The target is a GYF domain-containing protein from Pseudomonadota.

Target sequence: MSDVATLKSATTNKWWVQIRGRAFGPYSIEQMATFLTEGRVRPTTLVSANGKSDWTEARRVMALRGLRKPANANDAEEAANVFVHAEIFSGSWMAFMAALESMGFVCDLGPGLWLVRTRFTSGIIRNALSQTLERGDRFVVIDATRDRLAWFNLGPEVDVRINKVWNGPLRVEAANEQR

Starting antibody Fv, with VH and VL each numbered sequentially: VH: QVQLQQSGPGLVKPSGTLSLTCAVSGASFYHLVYDSWVRQSPGRGLEWIGGIFSNGKINYSPSLKSRVTMSVDQPKNQFSLHLTSVTAADTAVYYCARLDSNGDYWGQGTLVTVSS VL: DIQLTQSPSSLSVSVGDRVTITCRASQAKSNSLAWYQQKPGKAPKLLLYAADKLDSGVPSRFSGSGSGTDFTLTISSLQPEDFATYYCQHYDRYSFFGGGTKVEIK

All structures and effects on binding described here are computed predictions, not laboratory measurements.

## Candidate 1: VH S101->Y

VH S101, in CDR-H3, rests against target I19. Its replacement with tyrosine is predicted to be harmless but no improvement, so the starting design remains the parent sequence. The tyrosine keeps the I19 contact, hydrogen-bonds to target R42 and makes a backbone hydrogen bond to target R20. The binder also shifts on the target, which may offset these additions.

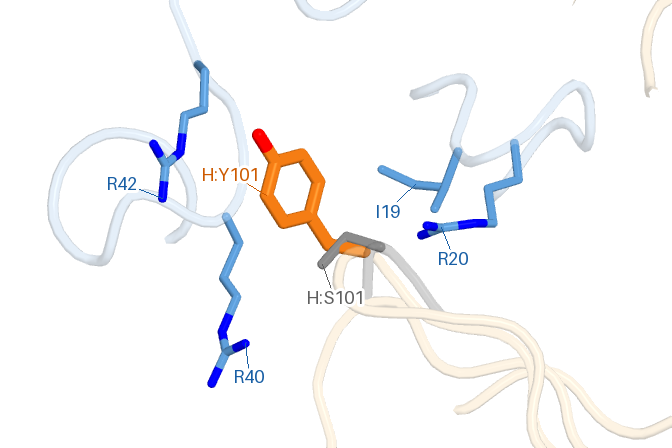
VH S101->Y near target I19, R20, R40 and R42, with the old side chain gray, the new one orange and the target residues blue. Each close-up shows one of several predicted models, with close polar atoms joined by dashes; a bond that most other predictions lack is treated as absent in the text.

## Candidate 2: VH L99->E and VL Y91->D

Both CDR3 loops receive an acid. VH L99 lies against target I19, R20 and F24, and VL Y91 against target G21 and R22. The pair is computed to be neutral and is not kept. Both acids form salt bridges with R22, but the other contacts at these positions disappear, and VH S101 leaves I19. The charge pairing probably just repays the lost packing.

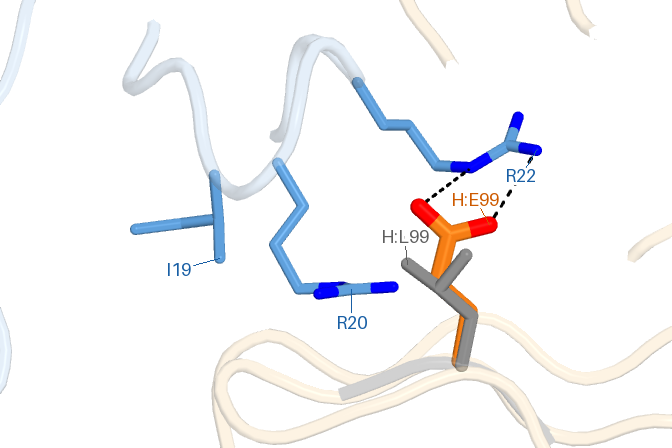
VH L99->E with target I19, R20 and R22, the old binder overlaid on the new pose.

## Candidate 3: VH F29->N

In CDR-H1, the ring of VH F29 leans on target R40. Asparagine here is expected to enhance affinity, and this candidate becomes the parent sequence. N29 hydrogen-bonds to target E38 and R40, and neighboring VH S28 gains a hydrogen bond to R40. This charged patch seems better served by a small amide, which can donate and accept hydrogen bonds, than by a nonpolar ring.

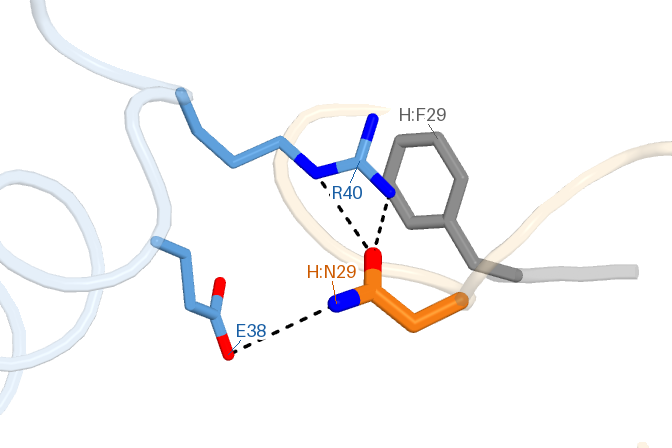
VH F29->N beside target E38 and R40.

## Candidate 4: VL S95->D

VL S95, in CDR-L3, only grazes target R22. Its replacement with aspartate is predicted to be helpful and is carried forward. D95 forms a salt bridge with R22. Unlike the acids of candidate 2, it pairs with this arginine from a position that had little packing to lose, which likely explains the different result.

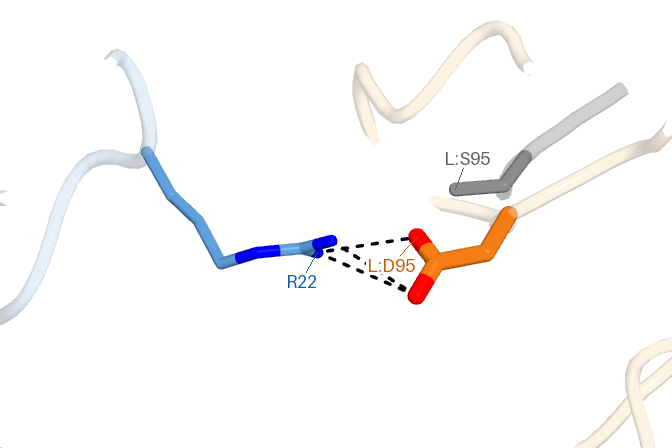
VL S95->D beside target R22.

## Candidate 5: VH S54->D and VH N55->Y

In CDR-H2, VH S54 makes only marginal contact with target Y27, while VH N55 sits against Y27 and hydrogen-bonds to the backbone of target G25. With both replaced, the design is expected to be a stronger binder and becomes the parent sequence.

D54 contacts Y27 and hydrogen-bonds to it. Y55 gives up the backbone bond and spreads across target F24, G25 and Y27, while VH S28 loses its bond to target R40. The new polar bond and the broader aromatic contact could each contribute, and this candidate cannot separate them.

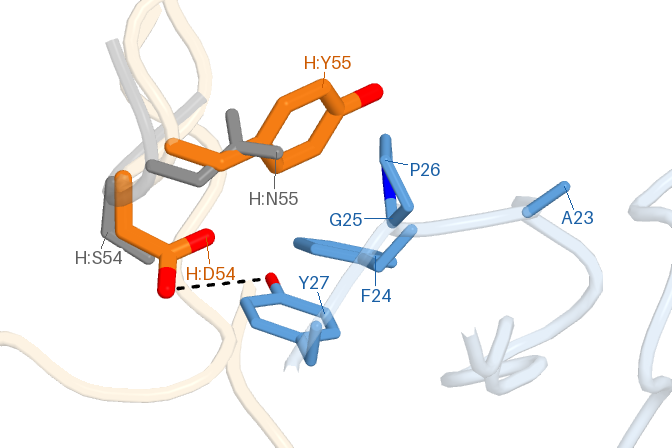
VH S54->D and VH N55->Y along target A23, F24, G25, P26 and Y27.

## Candidate 6: VH L32->F

VH L32, in CDR-H1, nestles among target V17, I19, F24, Y27, F35 and R40, a mostly hydrophobic cluster. Phenylalanine is computed to be strongly unfavorable, so leucine stays. The ring touches the same residues and also target V41, but the binder moves. Hydrogen bonds from VH N29, H31 and D54 to target R40, E38 and Y27, respectively, are lost. The larger side chain probably fits only by displacing its neighbors.

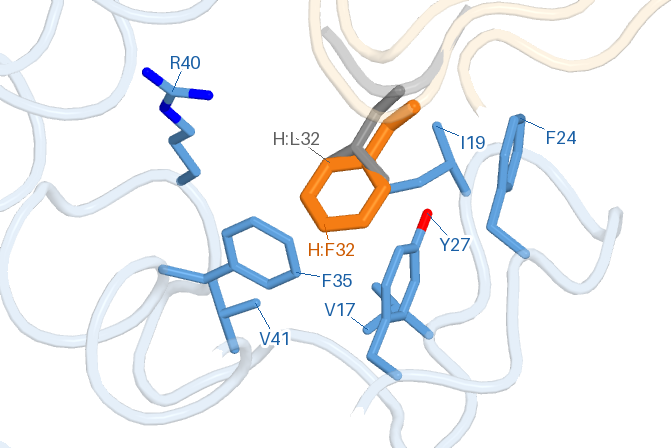
VH L32->F among target V17, I19, F24, Y27, F35, R40 and V41, the old binder overlaid on the new pose.

## Candidate 7: VH Y55->H and VH D100->L

VH Y55 covers target F24, G25 and Y27, and VH D100, in CDR-H3, makes a backbone hydrogen bond to target R20. Together the replacements are expected to hurt, and neither is kept.

H55 retains F24 and G25 and bonds to the G25 backbone, but no longer reaches Y27. L100 loses the R20 bond and merely brushes target I19 and R20. Nearby contacts rearrange, with VH D54 no longer packing against Y27 and VH L99 leaving F24. The cost may come from thinner coverage of the target's rings, a looser hold on R20, or both.

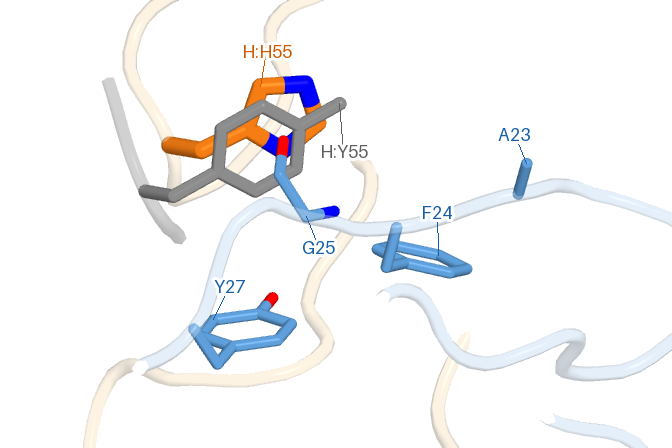
VH Y55->H near target A23, F24, G25 and Y27.

## Candidate 8: VL Y49->H and VL D55->S

The framework residue VL Y49 lies over target R20 and G21, and VL D55, in CDR-L2, forms a salt bridge with R20. This pair of replacements is expected to reduce affinity, and the parent sequence stands. H49 still touches R20 and hydrogen-bonds to the backbone of R20 and G21, but S55 has no lasting target contact. VH S101 also loses its backbone bond to R20, and VH L99 moves from target F24 to R22. The missing salt bridge is a plausible cause, though neither replacement is tested alone.

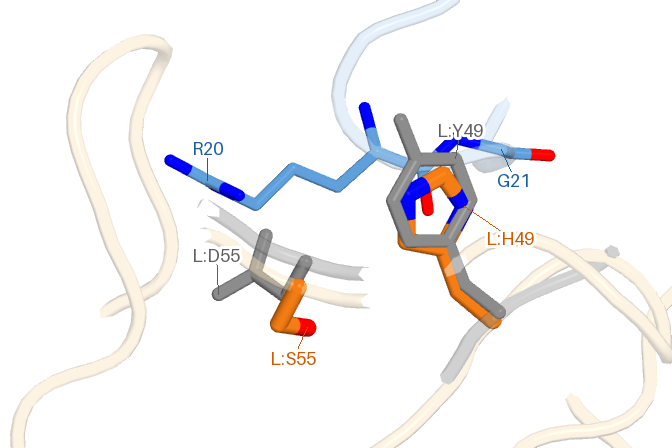
VL Y49->H and VL D55->S beside target R20 and G21.

## Candidate 9: VH Y34->A

VH Y34, in CDR-H1, presses against target R22 and F24. Trimming it to alanine is predicted to be harmful, so tyrosine is retained. A34 still meets F24 but cannot reach R22. Along the loop, VH H31 trades its bond to target E38 for other contacts, and VH N29 and L32 lose their hold on target R40. The tyrosine ring may both cover the target strand and keep CDR-H1 in position.

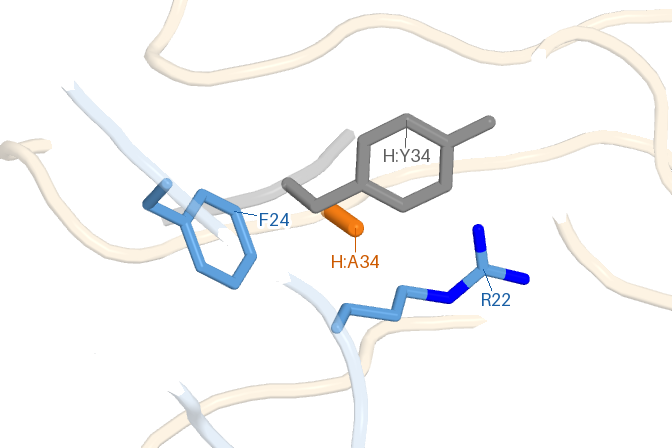
VH Y34->A with target R22 and F24.

## Candidate 10: VH N29->Y

In the parent sequence, VH N29 hydrogen-bonds to target R40. With tyrosine here, the design is expected to be a much weaker binder and is set aside. Y29 rests on R40 without that bond, much as the original phenylalanine does. VH H31 gains a backbone bond to R40 but loses its bond to target E38. Both rings tried at position 29 fare worse than asparagine, suggesting a preference for a compact polar side chain.

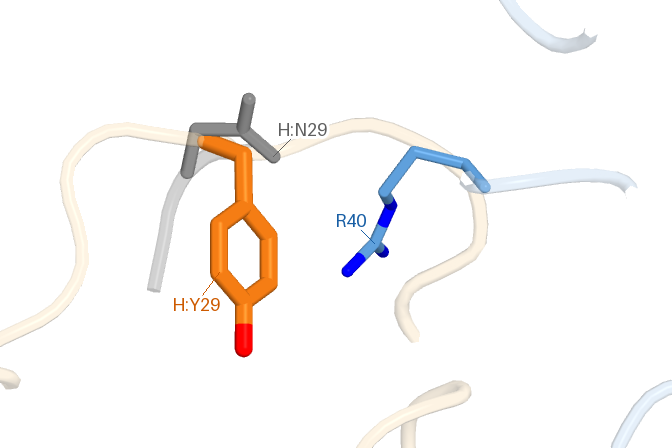
VH N29->Y beside target R40, the old binder overlaid on the new pose.

## Candidate 11: VL S56->E

VL S56, in CDR-L2, is just within reach of target R20. Glutamate is expected to leave affinity about the same and is not adopted. E56 only skims target R20 and R42, forming no salt bridge. An acid apparently gains little from being near arginines unless it is placed to pair with one.

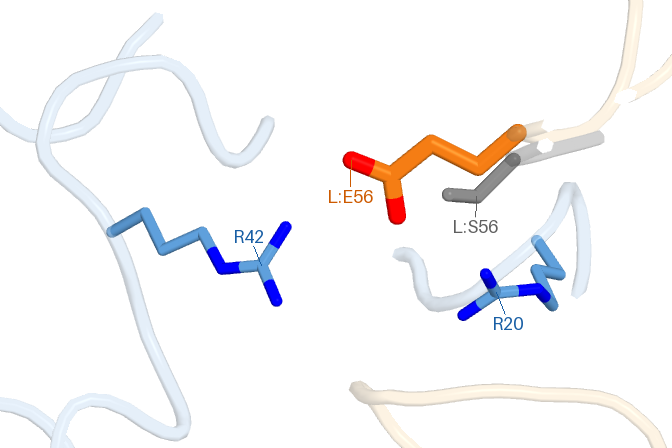
VL S56->E near target R20 and R42.

## Candidate 12: VL D55->E

This replacement lengthens VL D55, the salt-bridge partner of target R20, while preserving its charge. It is predicted to be harmless, with no clear gain, and the parent sequence keeps aspartate. E55 maintains the bridge and adds some packing against R20. Taken with candidate 8, this suggests that charge matters more here than exact length.

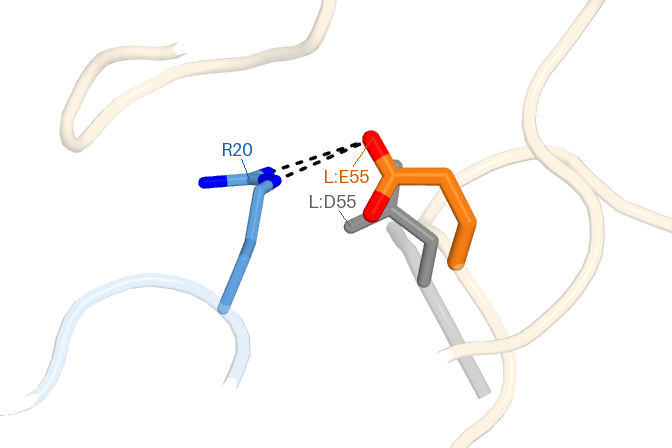
VL D55->E beside target R20.

## Candidate 13: VH D54->F and VL D95->E

VH D54 touches and hydrogen-bonds to target Y27, while VL D95 pairs with target R22. The combined replacements are computed to be highly unfavorable and are dropped.

E95 preserves the salt bridge, but F54 leaves Y27 for target W93, outside the parent's site, and the binder shifts. VH Q74 also meets W93, while VH Y55 loses target F24 and G25, and VH L99 loses F24. These changes make the phenylalanine the likelier cause, although no candidate isolates it.

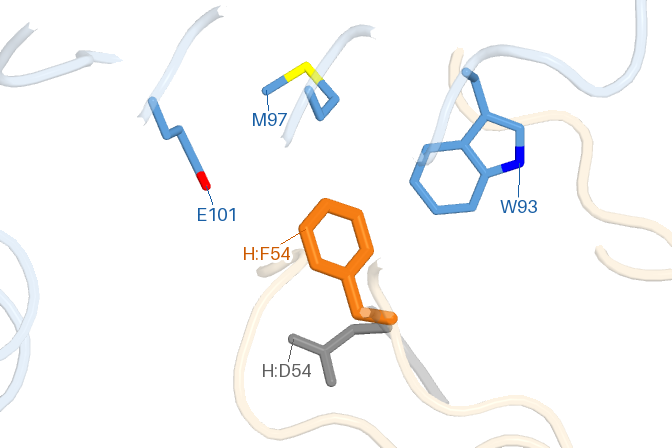
VH D54->F with target W93, M97 and E101, the old binder overlaid on the new pose.

## Candidate 14: VH Y55->D

The ring of VH Y55, which spans target F24, G25 and Y27, gives way to a short acid. This is predicted to be very harmful, and tyrosine stays. The aspartate retains only a glancing contact with G25. VH L99 also loses F24 and VH H31 loses its bond to target E38, though CDR-H1 gains backbone bonds. A small charged group probably cannot replace a broad ring against this aromatic surface. The result supports a role for Y55 without settling its share of the gain in candidate 5.

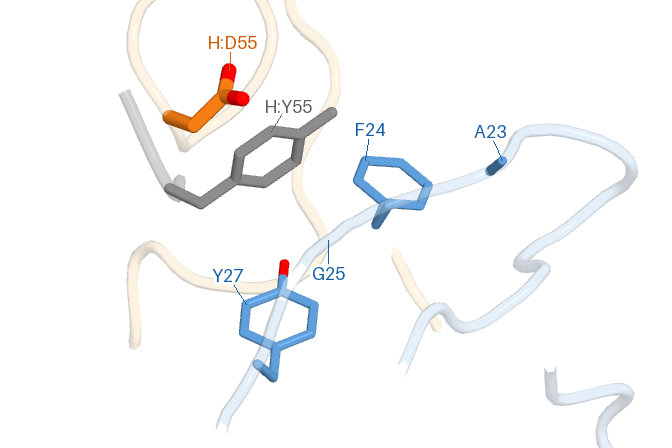
VH Y55->D near target A23, F24, G25 and Y27.

## Candidate 15: VH N29->Y and VH S101->I

VH N29 hydrogen-bonds to target R40. In this parent sequence, VH S101 contacts target I19 and R40 and makes a backbone bond to target R20. Replacing both is expected to reduce affinity, so the parent sequence is unchanged.

Y29 again lies against R40 without a hydrogen bond. I101 keeps I19 and the R20 bond, and touches target R42 in place of R40. VH L32 loses I19, and VH N102 loses its backbone bond to R20. The setback is smaller than with VH N29->Y alone, so isoleucine may compensate in part, but the contacts do not clearly show how.

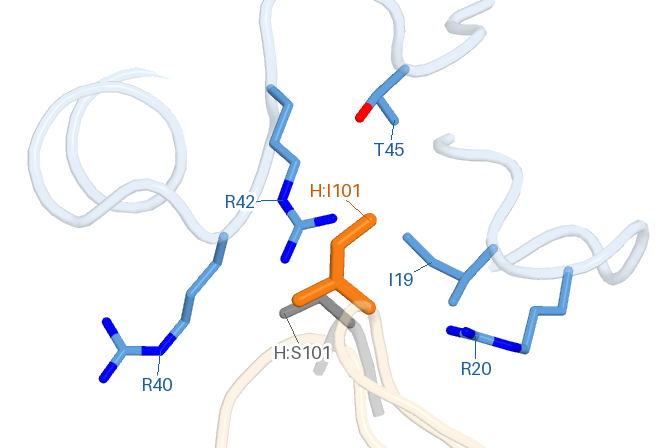
VH S101->I among target I19, R20, R40, R42 and T45.

## The resulting design

The best design is candidate 5, which carries VH F29->N, VH S54->D, VH N55->Y and VL S95->D. It is expected to be a much stronger binder than the starting design, and its interface is predicted with confidence.

Final sequence: VH: QVQLQQSGPGLVKPSGTLSLTCAVSGASNYHLVYDSWVRQSPGRGLEWIGGIFDYGKINYSPSLKSRVTMSVDQPKNQFSLHLTSVTAADTAVYYCARLDSNGDYWGQGTLVTVSS VL: DIQLTQSPSSLSVSVGDRVTITCRASQAKSNSLAWYQQKPGKAPKLLLYAADKLDSGVPSRFSGSGSGTDFTLTISSLQPEDFATYYCQHYDRYDFFGGGTKVEIK

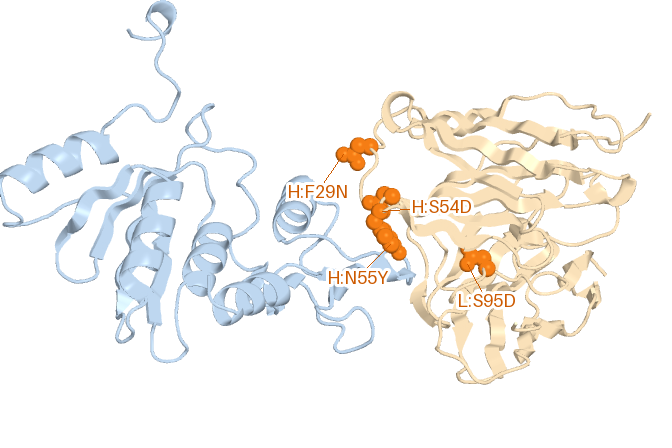
The whole final complex, with the target pale blue, the binder pale orange and the side chains that differ from the start as orange spheres.

## What this target wants from a binder

The predictions favor a closely fitted hydrophobic center on target I19, F24, Y27 and F35. Leucine suits VH 32, and tyrosines suit VH 34 and VH 55, with VH F53 and L99 completing the cover over F24.

Around that center, they favor polar side chains with definite partners: asparagine at VH 29 for target R40, aspartate at VL 95 for target R22, and either acid at VL 55 for target R20. Aspartate at VH 54 bonds to target Y27, though its evidence comes only from paired replacements. VH H31 engages target E38, CDR-H3 makes backbone bonds to R20, and VL Y49 and Y91 flank target G21.

The predictions argue against aromatic rings at VH 29, VH 32 and probably VH 54, against small residues in place of the tyrosines at VH 34 and VH 55, and tentatively against removing the charge at VL 55. An added acid is expected to help where it reaches an arginine without sacrificing existing packing.